# Shaping a nanobody against the sulfur carrier ThiS

The target is ThiS from a Hydrogenedentes bacterium, a small sulfur carrier protein of a family known for its role in thiamine biosynthesis.

Target sequence: MMTESITIIVNGESKTLAPETTLSMLLDDLGIDQQTTVALRNEEIVERAAFAQTKLEQGDTLELVAFVRGG

The site combines hydrophobic side chains (V38, L40, I45, V65, F67) with charged ones (E43, R48, E63) and the loop at N11 and G12. The binder is a nanobody of 122 residues, numbered sequentially rather than by an antibody scheme.

Starting nanobody: QVQLQESGGGLVQAGGSLRLSCAVSGSVFSVLLMGWYRQAPGKQREFVASITLGGSTRYRDSVKGRFTISRDNAKNTVYLQMNSLKPEDTAVYYCNALVGFDGDGDYVELYWGQGTQVTVSS

In silico complex, binder last:
């Protein structure tokens, strides 16, 4: 019985997470500033406003891309 | 408006090489991520390789060491050098690009190309 974790791919690296982990929680754990990040989940953009409501699922693939604010 | 155009596909014998190109045209602030995907008949599209604006690359395990992704930021063009091709590499290859239209990352869109056929004969 697989009771307590999920495995996802983040920027090509396998990560094991608790069930019910949101994208926002993952970014916090990784020390990533959510305001400067664009996220693709399974080849679809996740809007920043939805990060806190986006529950990650077994087998998800995430691409997290930082941008630099222009000067 | 933004468009992606792949080129460089074709027919090649096993062990051969091809170089794919994909150019992003249109008015953009930046191209944050460019990638290559492939789809064989009757199968789901699968990731092949990607490269960030900063040059970080990622590859599907089955192509590591055989394929090399690179980009020319001045031309907003991504390349896929495919060496040691095998019949199982046969597919339509698609490029995509995550395009930013402002410096804040608040306005981004993901674009896909139309695909280029790669056929590897034994």
């Amino acid at each position: 019985m697989m009771t307590e974790s999920i495995t996802i791919i983040v920027n090509g690296e396998s990560k094991t997470l608790a069930p019910e982990t949101t994208l926002s929680m993952l970014l916090d754990d990784l020390g990533i500033d959510q305001q400067t990040t664009v996220a693709l989940r399974n080849e679809e953009i996740v809007e920043r406003a939805a990060f806190a409501q986006t529950k990650l699922e077994q087998g998800d693939t995430l691409e997290l891309v930082a941008f630099v604010r222009g000067g | 408006q933004v468009q992606l155009q792949e080129s460089g596909g074709g027919l090649v014998q096993a062990g051969g090489s091809l170089r794919l190109s994909c150019a992003v045209s249109g008015s953009v602030f930046s191209v944050l991520l460019m990638g290559w995907y492939r789809q064989a008949p009757g199968k789901q599209r699968e990731f092949v390789a990607s490269i960030t604006l900063g040059g970080s690359t990622r590859y599907r395990d089955s192509v590591k060491g055989r394929f090399t992704i690179s980009r020319d930021n001045a031309k907003n063009t991504v390349y896929l050098q495919m060496n040691s091709l095998k019949p199982e590499d046969t597919a339509v290859y698609y490029c995509n690009a995550l395009v930013g239209f402002d410096g804040d990352g608040d306005y981004v869109e993901l674009y896909w190309g139309q695909g280029t056929q790669v056929t590897v004969s034994s």

Each mutant is made from the best design so far, the parent sequence, and compared with it. All structures and outcomes here are predictions from a model, unverified by experiment.

## 1. L33I and V108A

The binder's L33, in CDR1, rests against the target's E63 and V65, while its V108, in CDR3, meets V38 and I45. L33I moves a branch closer to the backbone, and V108A shortens the side chain.

The mutant ranks far lower and is dropped. The model cannot place it reliably on the target. Hydrophobic fit may suffer at either position, but the two changes cannot be separated.

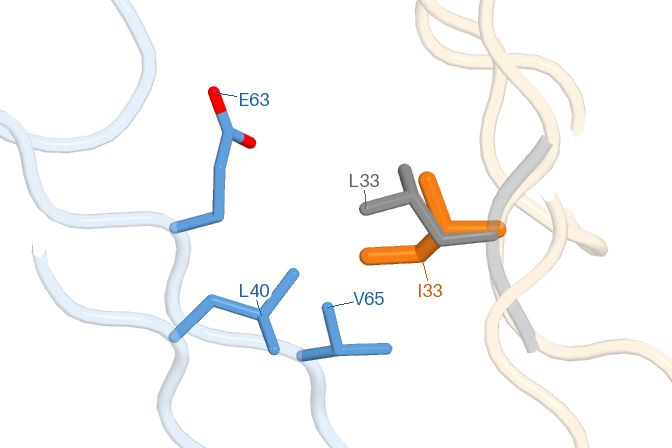
L33I overlaid on the parent pose near the target's L40, E63 and V65, with the old side chain gray, the new one orange and target residues blue. The close-ups each come from a single predicted structure, whose polar contacts are dashed; the text goes by what most predictions agree on, which may be fewer bonds.

## 2. L32F and L33F

Two CDR1 leucines become aromatic. L32 only grazes the target's V38, V65 and F67, and L33 contacts E63 and V65.

The predicted loss is large, and no dependable pose emerges. Adjacent rigid rings may be more than this surface can accommodate.

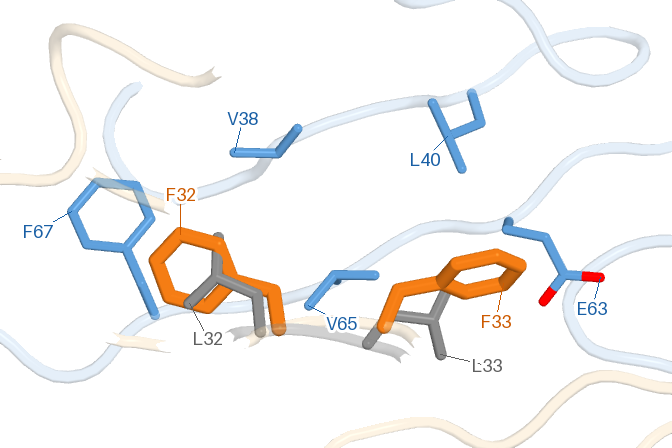
L32F and L33F with the target's V38, L40, E63, V65 and F67.

## 3. G103M

G103, in CDR3, brushes the target's tail from F67 to G70. Methionine adds a long, flexible side chain.

Computed binding is essentially unchanged, so the parent sequence stays. M103 lies against the target's G70, but a contact with this probably mobile tail seems to be worth little.

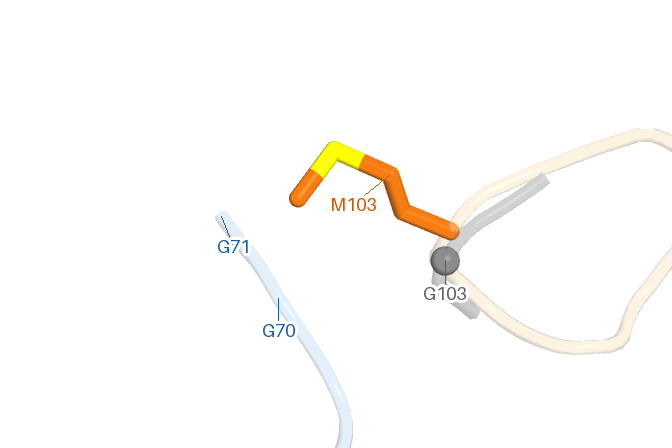
G103M beside the target's G70 and G71.

## 4. R58S and L98T

R58, in CDR2, lies along the target's N11 and G12 and forms a salt bridge with E63. L98, in CDR3, sits on V38, I45 and V65. Both become smaller and uncharged, with a hydroxyl group.

This mutant is a poorer predicted binder, with an uncertain placement. Removing the charge, reducing the hydrophobic cover, or both could be responsible.

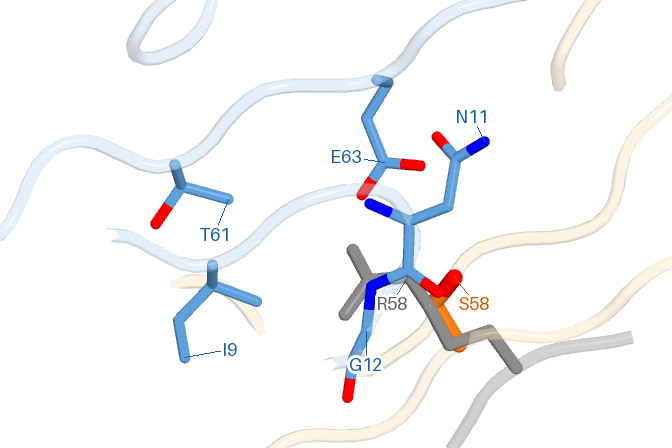
R58S near the target's N11, G12, T61 and E63.

## 5. G100A

G100, in CDR3, has no consistent contact with the target. Alanine adds a methyl group.

The change is predicted to boost binding, and it enters the parent sequence. A100 has no consistent contact either, so contacts do not explain the gain. Alanine allows fewer backbone conformations than glycine and may steady the loop.

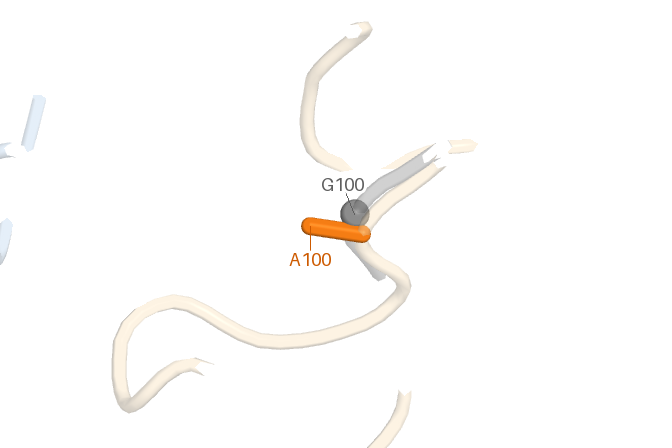
G100A, with no target residue near enough to be drawn.

## 6. F29P and R58G

F29, in CDR1, just reaches the target's G70 and G71. In the current parent sequence, R58 lies against N11 and hydrogen bonds to its backbone.

Computed binding goes down. P29 makes no lasting contact, and G58 only skims N11 and G12. The binder's F47 picks up T61 and E63, but L98 leaves V65 and D104 loses its salt bridge to R69. The cost may be spread across the interface.

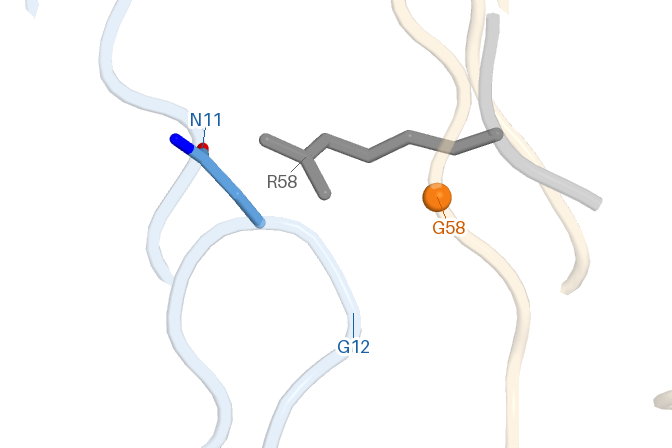
R58G next to the target's N11 and G12.

## 7. D104N and V108P

In CDR3, D104 forms a salt bridge with the target's R69, and V108 covers V38 and I45. The changes remove a charge and constrain the backbone.

The mutant ranks lower, and its pose shifts. N104 loses touch with the target, while P108 meets V38 and F67. The binder's Y107 moves onto V38 and I45, but L98 leaves I45, and G105 and D106 both release R48. The new arrangement apparently fails to replace what it disrupts.

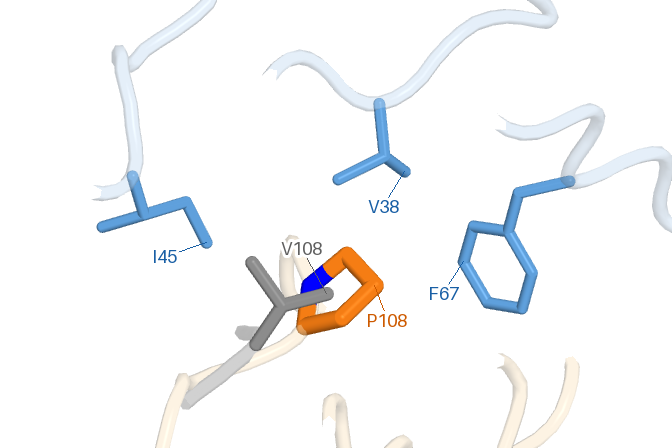
V108P among the target's V38, I45 and F67.

## 8. L98F and G105H

L98 contacts the target's V38, I45 and V65, and the backbone of G105, also in CDR3, hydrogen bonds to R48. Both positions receive a ring.

The pair is predicted to diminish binding sharply. Without a trustworthy pose, crowding at either position is only a guess.

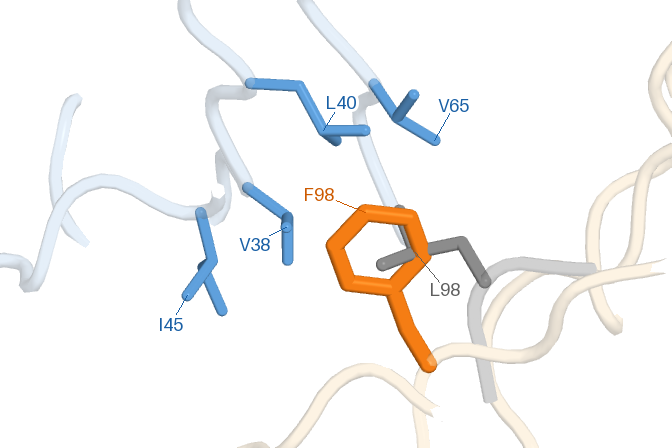
L98F with the target's V38, L40, I45 and V65.

## 9. L98F

The same change is now made alone, at the leucine that spans the target's V38, I45 and V65.

Again the predicted loss is large, so it does not require G105H. F98 touches V38, A39, L40 and I45, but not V65. Although some contacts form elsewhere, the binder's L33 leaves V65, R58 leaves N11, and R45 loses its salt bridge to E43. The ring probably fits only by displacing the rest of the interface.

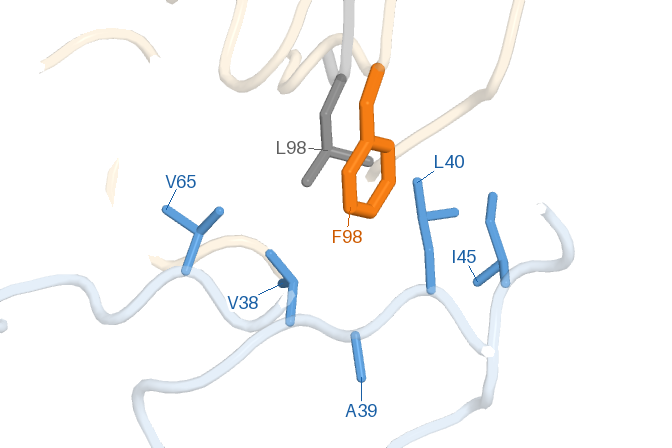
L98F against the target's V38, A39, L40, I45 and V65.

## 10. L33Y and R58N

L33, which touches the target's E63 and V65, becomes tyrosine. R58, hydrogen bonded to the N11 backbone, becomes the shorter asparagine.

The result is a poorer predicted binder. Y33 keeps the leucine's partners and adds L40, while N58 touches N11 without the hydrogen bond. Either the ring or the missing bond could account for the loss.

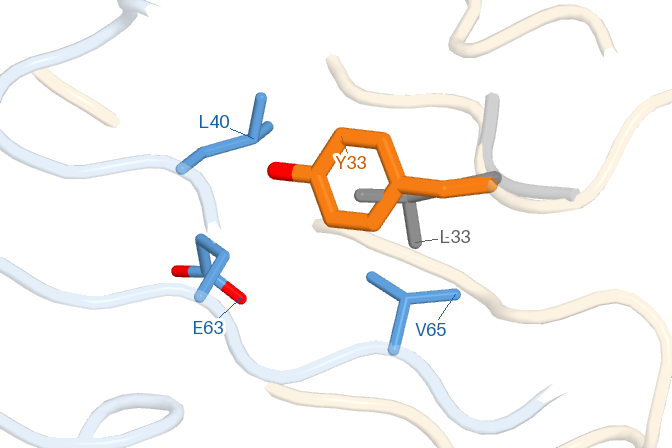
L33Y near the target's L40, E63 and V65.

## 11. D104G and V108S

D104 pairs with the target's R69, and V108 rests on V38 and I45. Glycine removes the acidic side chain, and serine replaces a hydrophobic one with a small polar one.

Computed binding goes down. G104 makes only glancing contacts, S108 keeps V38 but not I45, and the hydrogen bond from the binder's G105 to R48 disappears. A looser CDR3 is a plausible cause.

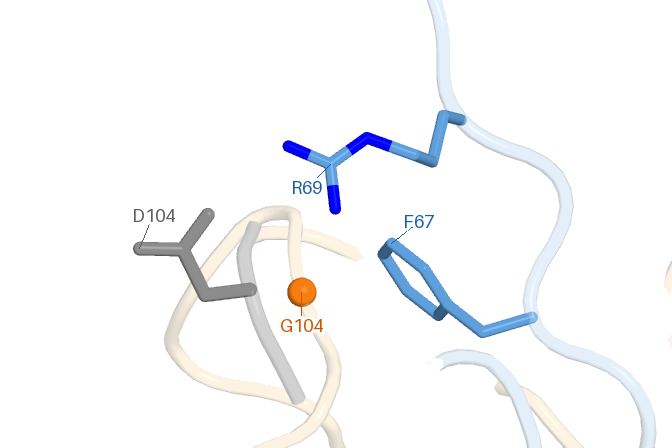
D104G near the target's F67 and R69.

## 12. V108S

Here serine alone replaces the valine that covers the target's V38 and I45.

This mutant also ranks lower. S108 again misses I45, and a new contact between the binder's F29 and the target's F67 does not compensate. Position 108 seems to need a hydrophobic side chain that reaches both V38 and I45, consistent with the earlier alanine and proline mutants.

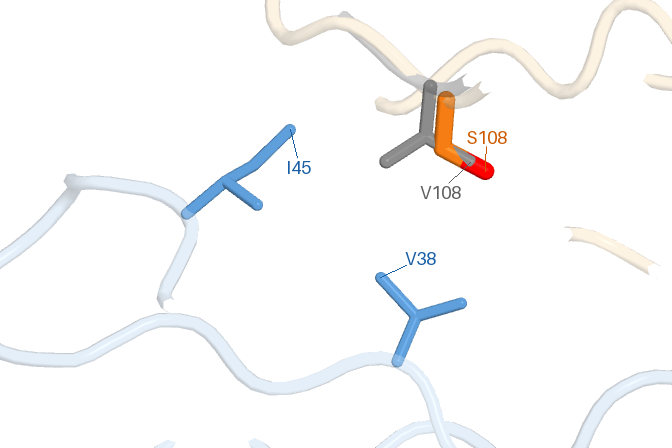
V108S beside the target's V38 and I45.

## 13. L33F

Phenylalanine now replaces L33, the neighbor of the target's E63 and V65, with no accompanying change.

The outcome is a predicted loss. F33 keeps both partners, and the binder's G103 gains a backbone hydrogen bond with G70, so the contacts offer no clear explanation. A rigid, nonpolar ring may be a poor match beside acidic E63.

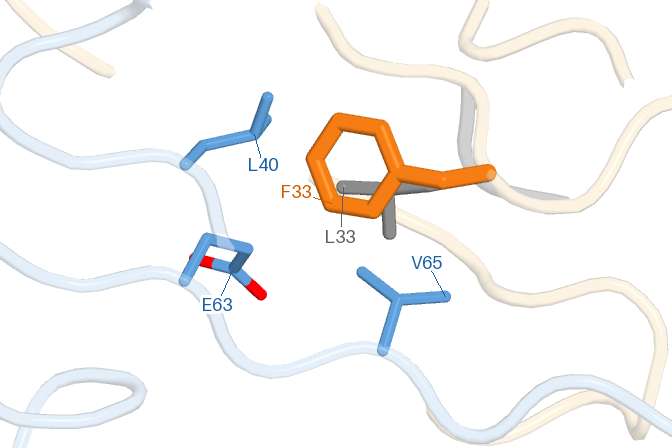
L33F with the target's L40, E63 and V65.

## 14. L32T and G105T

In this parent sequence, L32 lies against the target's V38 and F67, and G105 hydrogen bonds to R48 through its backbone. Both become threonine.

Computed binding falls steeply, and no clear pose remains. Threonine may cover the hydrophobic surface poorly at 32 or distort the loop at 105.

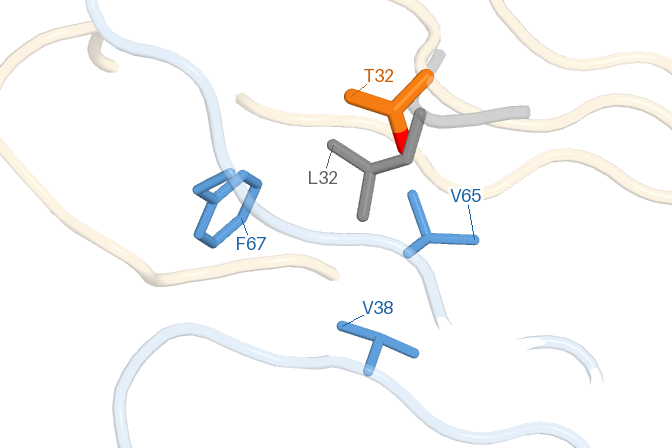
L32T near the target's V38, V65 and F67.

## 15. L98P and G103A

L98 sits on the target's V38, I45 and V65, while G103 lightly touches F67, R69 and G70. They become proline and alanine.

The mutant ranks far lower and cannot be placed with confidence. Position 103 tolerated methionine earlier, so suspicion falls on P98, which shortens the side chain and removes a backbone hydrogen bond donor. The pair does not prove this.

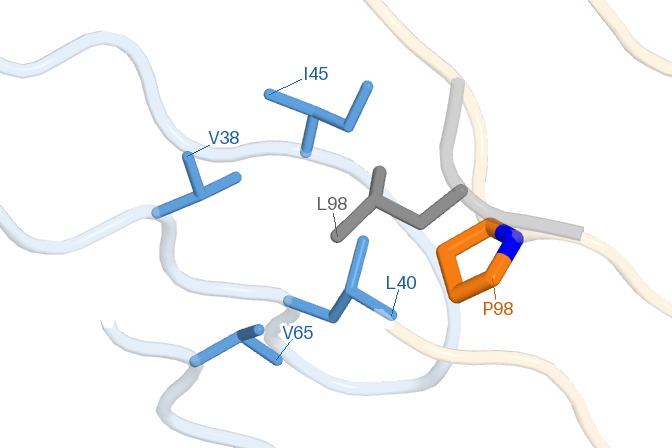
L98P overlaid on the parent pose, with the target's V38, L40, I45 and V65.

## 16. R58K

R58 contacts the target's N11 and hydrogen bonds to its backbone. Lysine keeps the positive charge but ends in an amine.

The change is predicted to diminish binding greatly. K58 still touches N11, but the hydrogen bond is gone. Charge alone appears insufficient, and the reach and shape of arginine's guanidinium group may be what matters.

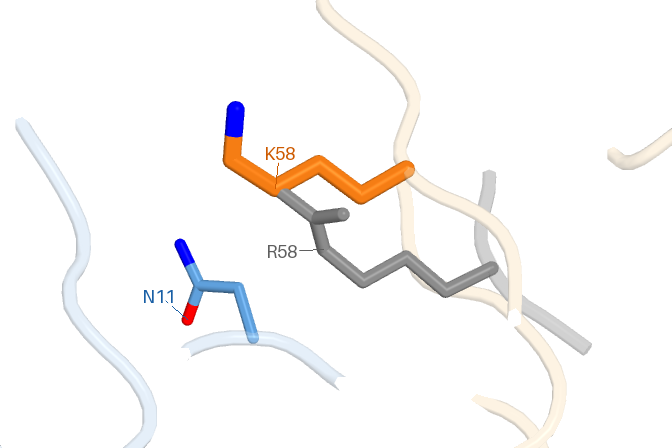
R58K beside the target's N11.

## 17. R58Y

The same arginine, bonded to the target's N11 backbone, becomes a neutral aromatic residue.

Computed binding goes down. Y58 touches N11 without the hydrogen bond. The binder's Y37 and F47 gain contacts with E63, while L98 leaves V65. Both single replacements of R58 lose the backbone bond, a likely shared cost, though this does not explain why lysine fares worse.

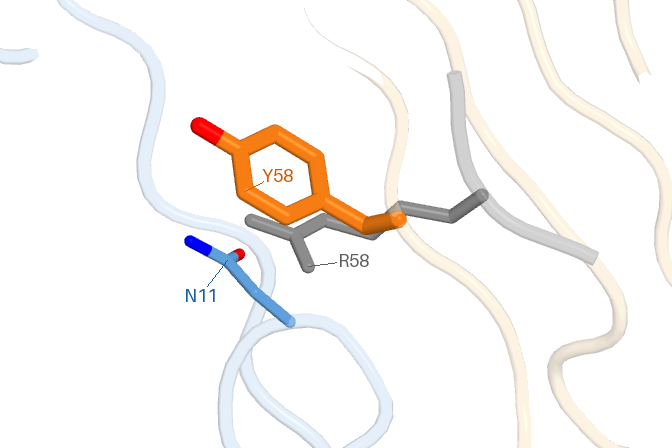
R58Y beside the target's N11.

## 18. L33R and G105P

L33 meets the target's E63 and V65, and G105 holds R48 through its backbone. The changes add a positive charge to CDR1 and a rigid residue to CDR3.

The mutant is a better predicted binder and becomes the parent sequence. R33 keeps both contacts and forms a salt bridge with E63. P105 retains the bond to R48 and, along with A100, now touches F67. The gain comes despite D104 losing its salt bridge to R69. Charge pairing and a firmer loop may both help, but neither change is tested alone.

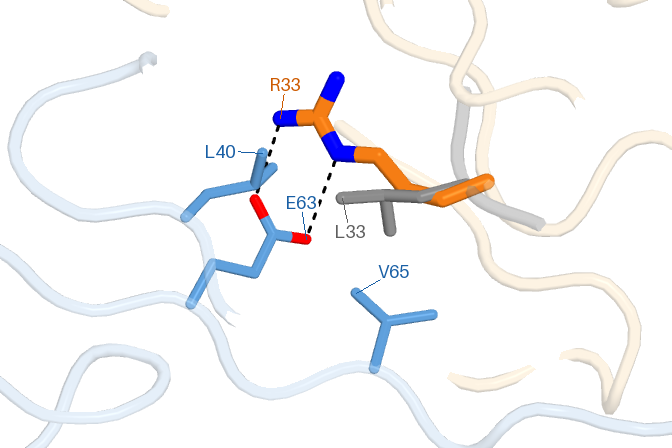
L33R with the target's L40, E63 and V65.

## 19. D104S and Y107N

D104 now only brushes the target's F67, and Y107, also in CDR3, has no regular contact. Both become smaller, neutral polar residues.

This brings a predicted gain, and both changes are kept. S104 and N107 engage the target no more than their predecessors, but P105 now also presses against R48. The benefit may be indirect, through the loop's shape, and cannot be assigned to either change.

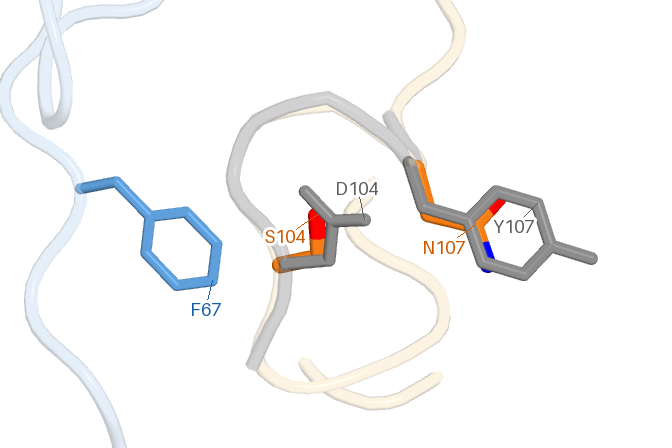
D104S and Y107N, with the target's F67.

## What the predictions favor

Mutant 19 is the best design overall. It carries L33R, G100A, D104S, G105P and Y107N and ranks far higher than the starting nanobody, with moderate confidence in its modelled interface.

Final nanobody: QVQLQESGGGLVQAGGSLRLSCAVSGSVFSVLRMGWYRQAPGKQREFVASITLGGSTRYRDSVKGRFTISRDNAKNTVYLQMNSLKPEDTAVYYCNALVAFDGSPDNVELYWGQGTQVTVSS

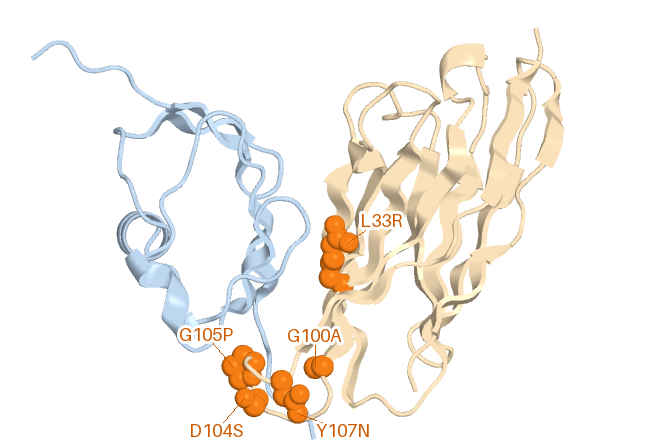
The final complex, with the target pale blue, the binder pale orange and side chains that differ from the start as orange spheres.

The predictions favor medium-sized aliphatic side chains over the target's hydrophobic center: leucine at binder position 98 on V38, I45 and V65, and valine at 108 on V38 and I45. L32, A100 and P105 cover the target's F67, and the latter two may also stiffen CDR3.

Around this center, the favored design matches charges. The binder's R33 pairs with E63, its R45 with E43, and its D106 with R48, which the P105 backbone also holds. Y37, L110 and W112 lie against E43 but are untested, as are R45 and D106. Arginine is preferred at 58, beside N11, although its backbone hydrogen bond is not evident in the final model.

The changes to avoid are aromatic rings at 33 or 98, a small polar residue at 108, and replacement of R58, even by lysine. Extra contact with the target's tail earns little, and the salt bridge to R69 appears dispensable.